Side-chain recognition between a minibinder and a DUF6455 protein

The starting design was a 94-residue minibinder that lay with its third and fourth helices against a largely helical face of a DUF6455 domain-containing protein from Litoreibacter. All structures and changes in binding described here were computed, not measured.

Target sequence: MGDTRTHLWLTTGMARAVGVDMPAAMHEGLLSQSDYAGMVTSCRKCGFAAECKAWLDRQWGDPVAAPEQCENRNMWNWLARSGVQR

Starting binder sequence: MSKKEKYLLLKRLTNYIVKGNRKKAEKVVMKLLDKYFNLPIFSFFEEHADDLDEIIVNALKKNGFSEEDLEIQMMFVMDMLMDIMEEEKKKRLQ

This is the structural model for those sequences.
Amino acid sequence: MGDTRTHLWLTTGMARAVGVDMPAAMHEGLLSQSDYAGMVTSCRKCGFAAECKAWLDRQWGDPVAAPEQCENRNMWNWLARSGVQR
Amino acid sequence: MSKKEKYLLLKRLTNYIVKGNRKKAEKVVMKLLDKYFNLPIFSFFEEHADDLDEIIVNALKKNGFSEEDLEIQMMFVMDMLMDIMEEEKKKRLQ
């Protein structure tokens, strides 16, 4: 599994890339503390961290869908549709 | 800039973020971007990862956050840092 600190940064960066405001989602009850911890754990299982970092560095402007390779893609897509937008 | 100057700027930036002083955090990011403007965001924090992780944890503990809160509070600090960096880089590209 990948390093926790690295994947905290990648998870936070992915949230921003897909247009999800994680602090707001937690405040509204859409994302629990355990949901977040689980997302970080799933991110650490990902074998594509270097590719993810490069992809995230290319994201500017409008929100985009999470990459198909993202272990958290279904949760990101759900959070983005559920409506706590940046 | 020297390694010591960079460390002090990162420490100051993080303290402003933890205390909620976005305007002062923006000014520190501006100074960092004078050196690192063309560096992508994740390359920036990879370059400074050991310092940032230490500084963020220490700032949170200094401001009364428990070990159990650190993962969530680190996420809030990281989100704010990325937000400020993206906004300041966007301003420079316009």

The binder's F42, F45, L52, M78, L81 and M82 gathered around target W9, while its I72, M75 and F76 covered a patch including target M22, P23, M26 and Y36. Binder acids formed salt bridges with target R5, R16, K53 and R86. Each trial edited the running best, which was replaced only when predicted binding improved.

In the first trial, L39→E made predicted binding go up. Neither side chain at this loop position kept steady contact with the target. Elsewhere, binder I41 and E86 came to rest against target W60, and binder F42 lost a backbone hydrogen bond with target D57. The benefit was presumably indirect, and the edit was carried forward.

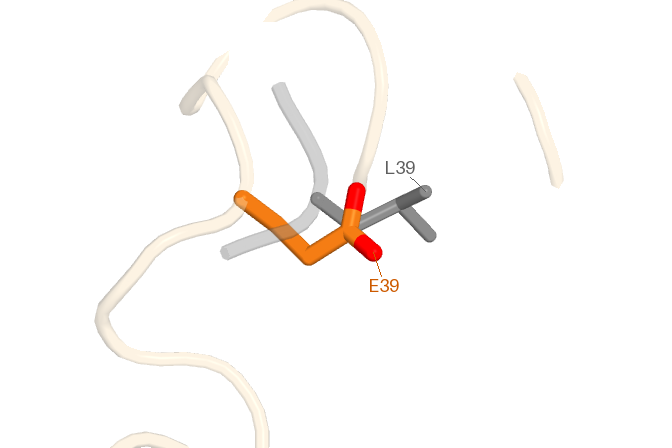
The L39→E site, with the old side chain gray and the new one orange; target residues, blue in close-ups, are too distant to be drawn here. Throughout, dashed lines are the polar contacts of just the one model drawn; the text follows the consensus of the predictions, so the two can differ.

Compared with the running best, the binder carrying I72→R/M78→F showed a large loss of predicted affinity. Arginine still reached target M26 and Q33 but left Y36, while phenylalanine kept methionine's contacts with target L8, W9 and T12. Binder F76 also parted from target M26. A charge on a mostly nonpolar patch or a rigid ring replacing a flexible chain could have been responsible.

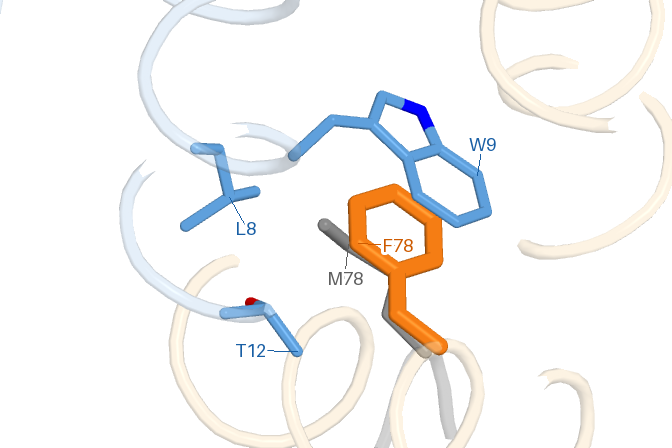
M78→F beside target L8, W9 and T12.

The trial of S43→K/D53→Q came out far worse in predicted binding. Serine had hydrogen-bonded to target D57, which lysine only grazed. Aspartate had made a salt bridge with target R5 and a hydrogen bond to target W9, whereas glutamine merely lay against that arginine. Polar links thus disappeared at both sites, and their costs could not be separated.

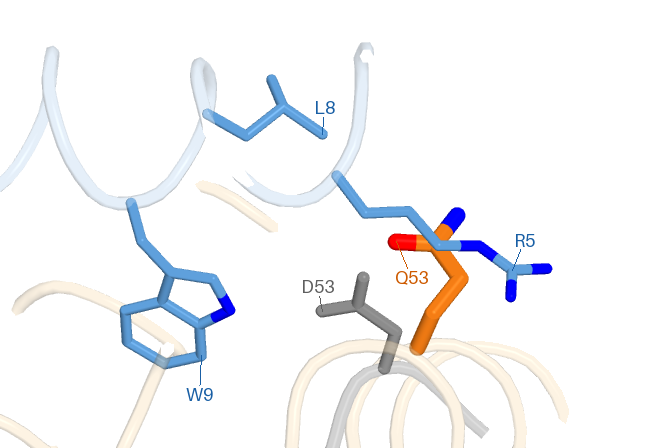
D53→Q with target R5, L8 and W9.

Introducing P40→G/E71→K/E86→L left predicted binding about the same. Glycine scarcely reached target D57, lysine gave up the contact with target Y36, and leucine exchanged a salt bridge with target R16 for simple packing while staying against target W60. New backbone hydrogen bonds from binder I41 and F42 to target D57 may have compensated. The edits were not kept.

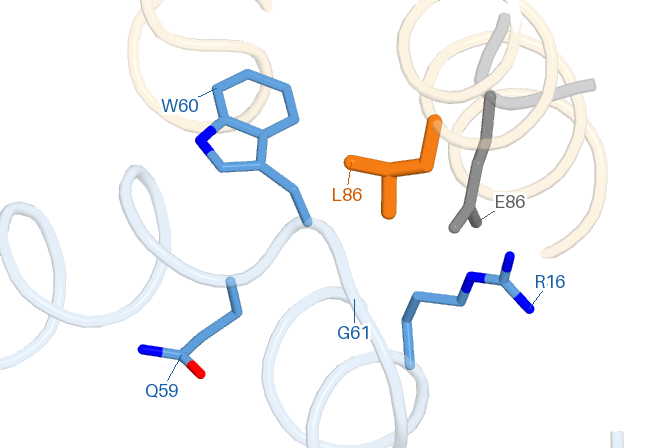
E86→L near target R16 and W60.

Against F76→N/M82→Q, the running best remained by far the better predicted binder. Asparagine retained target P23 but lost M26, and glutamine retained target W9 and R16 but lost T12 and G13. Both edits put amides, which are costly to remove from water, where nonpolar side chains had covered more of the target. Either may have contributed.

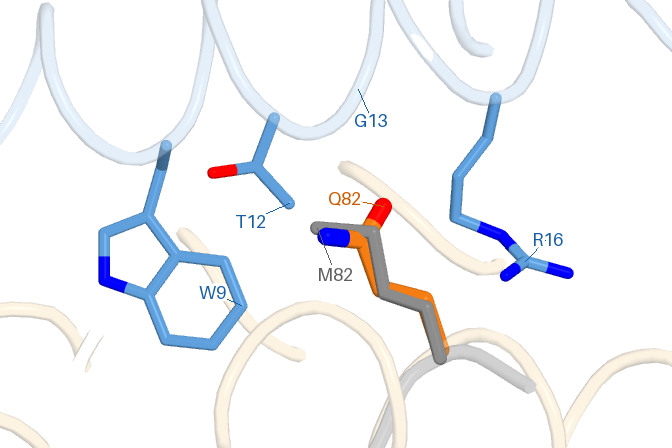
M82→Q with target W9, T12, G13 and R16.

In the P40→Y/F42→Y/D50→Y variant, the modelled interaction was greatly weakened. Binder F42 had nestled among target W9, L10, G13, K53 and L56; of these, tyrosine kept only G13 and L56, while adding target D57. Its hydroxyl may have suited the site poorly. However, binder Y50 also replaced a salt bridge to target R5 with packing alone, while binder Y40 stayed against target D57.

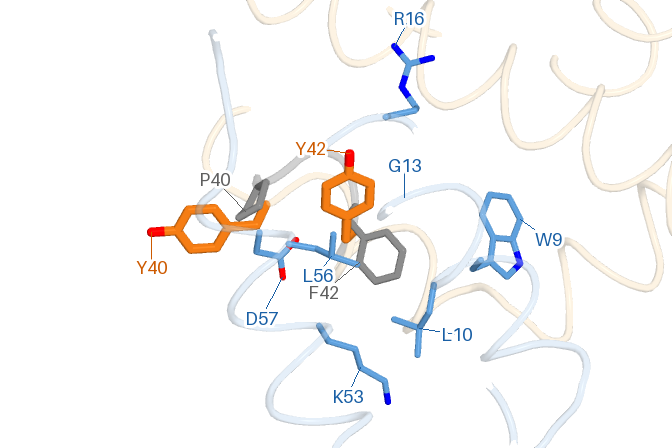
F42→Y and P40→Y with target W9, L10, G13, K53, L56 and D57.

With E47→K/D53→N/D83→E, predicted binding went up. Binder position 47 had no lasting target contact before or after. Asparagine gave up the salt bridge to target R5 but, unlike the longer glutamine tried earlier, kept the hydrogen bond to target W9. Glutamate at 83 lay along target R16 and moved its salt bridge to target R86. No edit could be credited alone, although a charge at binder position 53 appeared dispensable. All three were carried forward.

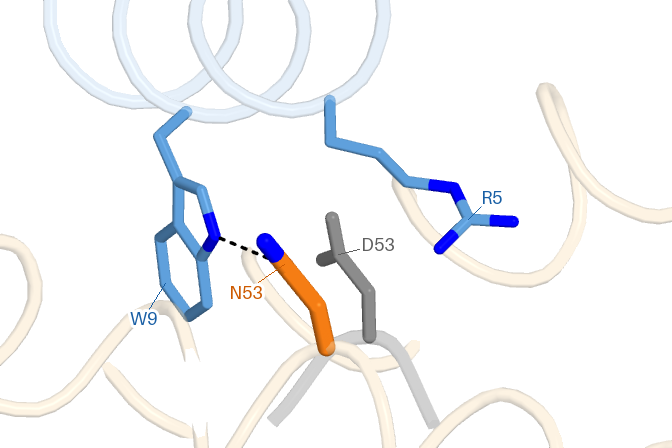
D53→N beside target R5 and W9.

Relative to this new running best, M74→S/M75→Q brought a large loss of predicted affinity. Binder M74 had touched target R5 and L8, and binder M75 had sat among target M22, P23 and Y36. The variant could not be placed reliably on the target, so its contacts were unknown. Loss of nonpolar packing was a plausible cause.

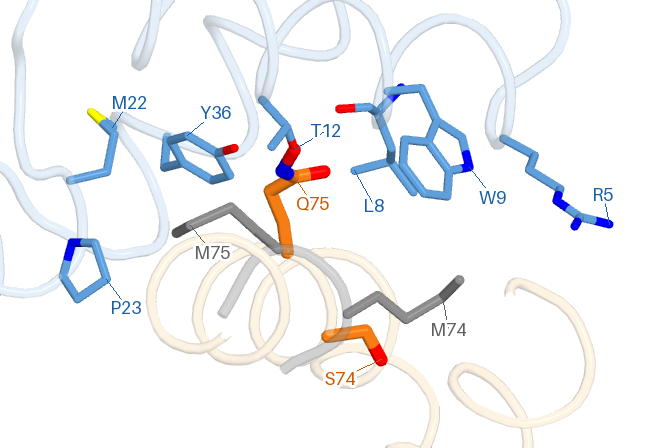
M75→Q and M74→S with target R5, L8, M22, P23 and Y36.

F45→W was computed to be about equivalent to the running best. Both rings lay against target W9, suggesting room for a larger aromatic side chain. Binder E68 gained a backbone hydrogen bond with target Q33, and binder E83 a salt bridge with target R16, without evident benefit. Phenylalanine was retained.

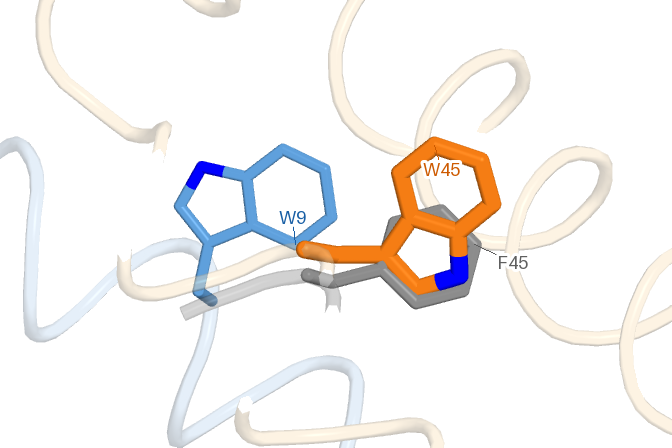
F45→W beside target W9.

Introducing N53→W/M75→Q/E83→Q sharply lowered predicted binding. Tryptophan touched target R5 and L8 but lacked the hydrogen bond to target W9, and binder Q83 lost hold of target R16 and R86. Binder Q75 left target P23 and hydrogen-bonded to target T12 and Y36. Such bonds must first repay those broken with water, and here they apparently did not offset the combined losses.

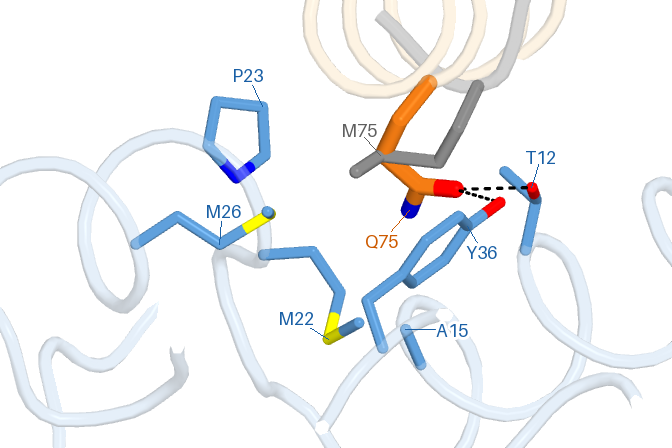
M75→Q among target T12, M22, P23 and Y36.

With A49→L/E71→Y/M74→V, the running best stayed ahead in predicted binding. Leucine extended its reach from target W9 to R5 and T6. Tyrosine spread over target L8, Y36, A37 and V40 but lost a backbone hydrogen bond with target Y36, and valine no longer held target R5 or L8. Crowding by the larger residues or valine's weak preference for helices might explain the decline.

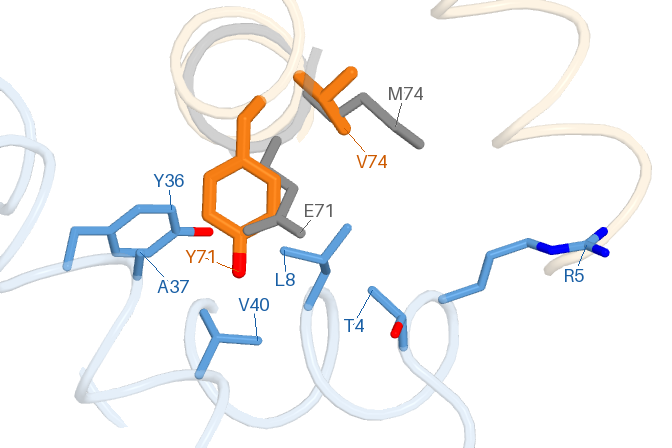
E71→Y and M74→V with target R5, L8, Y36, A37 and V40.

In the L52→F/E86→D variant, the predicted interaction was much weaker. Phenylalanine still met target W9, and aspartate kept the salt bridge to target R16 while losing target W60. Binder D79 also lost its salt bridge and backbone hydrogen bond to target R16. Either the added bulk or the shorter acid may have disturbed the fit beyond its own site.

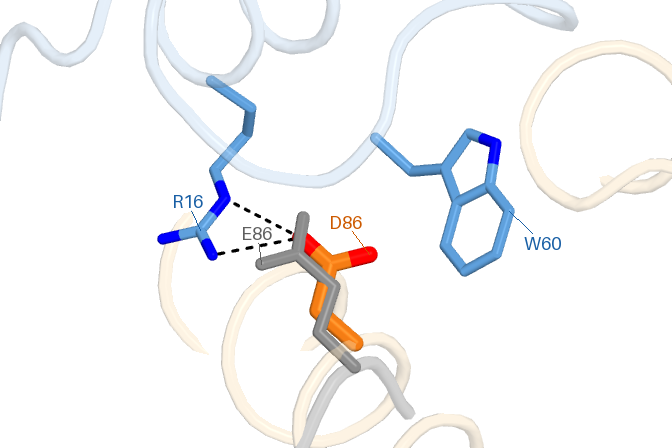
E86→D with target R16 and W60.

Making E71→M/M74→E raised predicted binding. Methionine at 71 settled against target Y36 and A37, giving up target T4 and L8 and a backbone hydrogen bond. Glutamate at 74 left target R5 and only brushed L8. On the third helix, binder E46 gained contact with target W9, and binder A49 and D50 with target R5. The exchange plausibly put the nonpolar chain where it fitted better and left the acid nearer water. Both edits were carried forward.

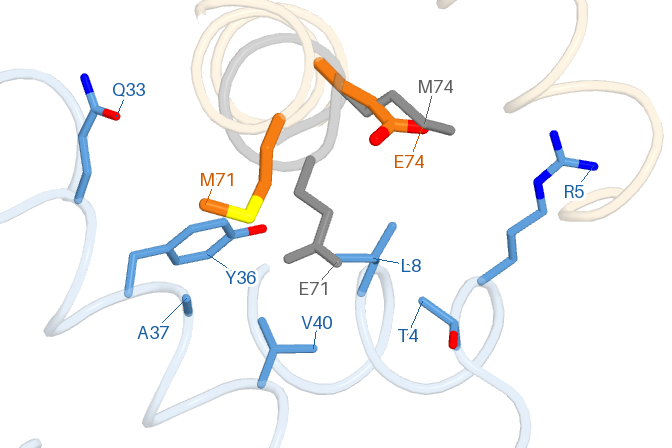
E71→M and M74→E with target T4, R5, L8, Y36 and A37.

Compared with that running best, the binder carrying F45→E/M71→L/E83→L showed a steep fall in predicted affinity. Glutamate lost the ring's contact with target W9, and binder F42 came away from the same tryptophan. Binder L71 met target L8, Y36 and A37, and binder L83 met target R16 and R86. Disruption of the aromatic cluster seemed the likeliest cause, though it was not isolated.

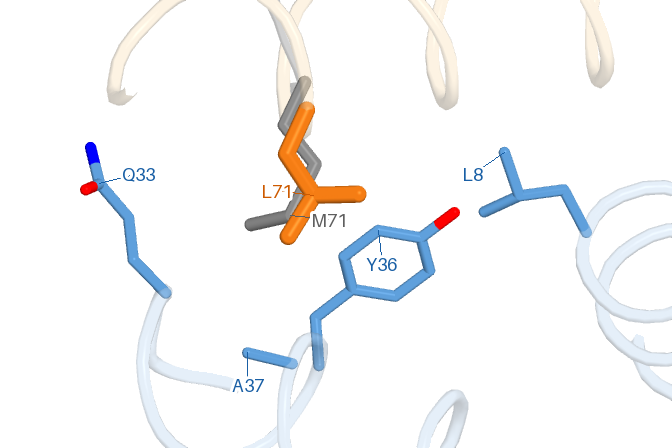
M71→L with target L8, Q33, Y36 and A37.

F42→S was predicted to bind worse than the running best. Serine made a backbone hydrogen bond with target D57 but surrendered the ring's contacts with target W9, L10, G13, K53 and L56. Because the edit stood alone, the loss belonged to this position, where filling the site was apparently worth more than the added hydrogen bond.

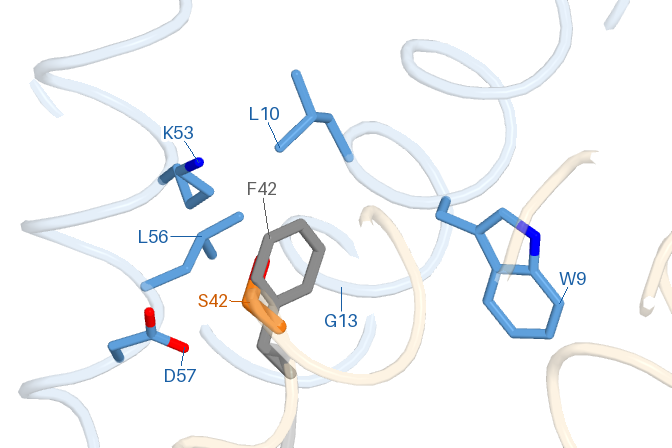
F42→S with target W9, L10, G13, K53, L56 and D57.

Introducing S43→W/M75→D/L93→Y greatly lowered predicted binding, and no dependable arrangement of the complex emerged. Previously, serine had hydrogen-bonded to target D57, methionine had occupied the patch at target M22, P23 and Y36, and leucine had rested on target W60. Burying an acid in that patch would probably be costly, but the other edits could also have contributed.

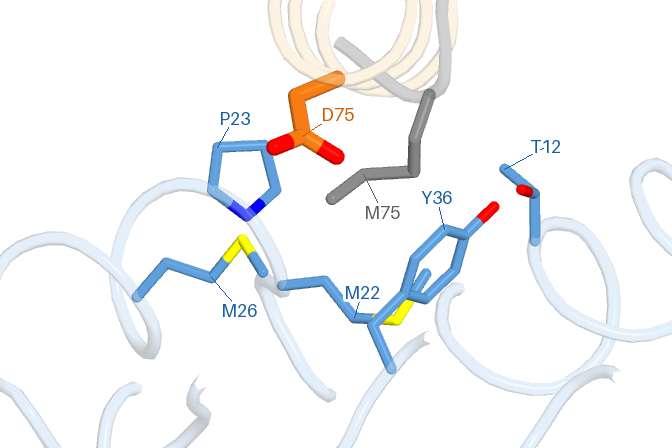
M75→D, with the variant laid onto the earlier design's pose, beside target T12, M22, P23, M26 and Y36.

Set against E83→S/K89→A/L93→Y, the running best was much the stronger predicted binder. Serine, like the glutamate before it, only skimmed target R16. Alanine gained firmer contact with target W60 as tyrosine lost it, and binder D79 lost its backbone hydrogen bond with target R16. These modest changes did not readily explain so large a drop.

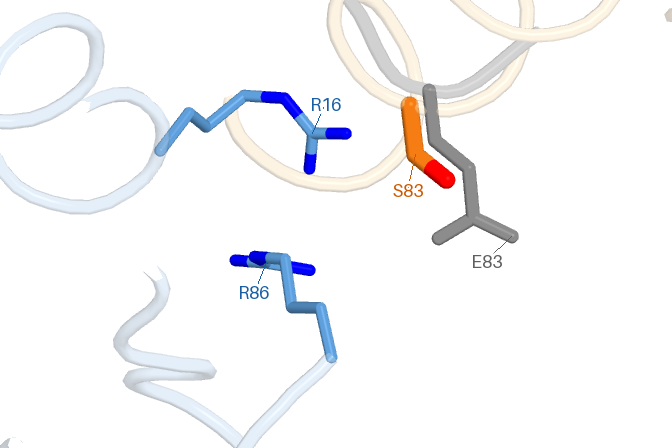
E83→S near target R16 and R86.

In the L52→V/I56→N variant, the computed interaction was severely weakened. Valine still touched target W9, while asparagine lost isoleucine's glancing contact with it. Binder E46 and N53 also ceased to lie against that ring. Both replacements favor helices less than the originals, so they may have loosened the binder's structure around the tryptophan.

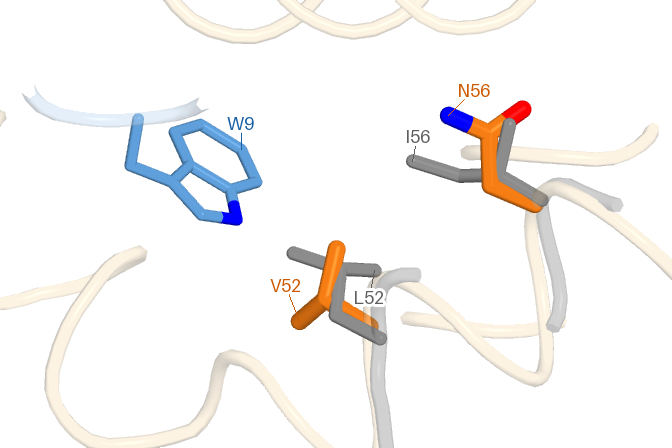
L52→V and I56→N beside target W9.

The best design overall carried L39→E/E47→K/D53→N/E71→M/M74→E/D83→E. It was predicted to bind far better than the starting design, with a confidently modelled interface.

Final binder sequence: MSKKEKYLLLKRLTNYIVKGNRKKAEKVVMKLLDKYFNEPIFSFFEKHADDLNEIIVNALKKNGFSEEDLMIQEMFVMDMLMEIMEEEKKKRLQ

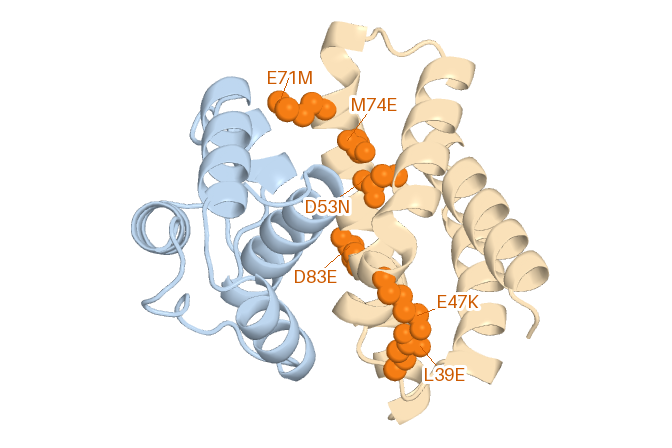
The final complex, with the target pale blue, the binder pale orange and side chains that differ from the start shown as orange spheres.

The predictions favored a nonpolar enclosure for target W9, built from binder F42, F45, L52, M78 and M82. The cleanest evidence came from single edits: phenylalanine outperformed serine at 42, and either phenylalanine or tryptophan served at 45. A second nonpolar group, binder M71, I72, M75 and F76, was favored over the surface around target P23, M26 and Y36.

Around these groups, the favored design used short hydrogen-bonding side chains, binder S43 for target D57 and binder N53 for target W9. It placed binder E46 opposite target K53, and acids at binder positions 79, 83 and 86 near target R16 and R86, although leucine was tolerated at binder position 86 in one combination. Binder positions 39, 47 and 74 accepted charges.

The predictions argued against polar or charged replacements in the heart of either nonpolar group, notably at binder position 75, and against resizing binder L52 or enlarging binder S43. Most of these cautions rested on combined edits, so they applied less certainly to any single position.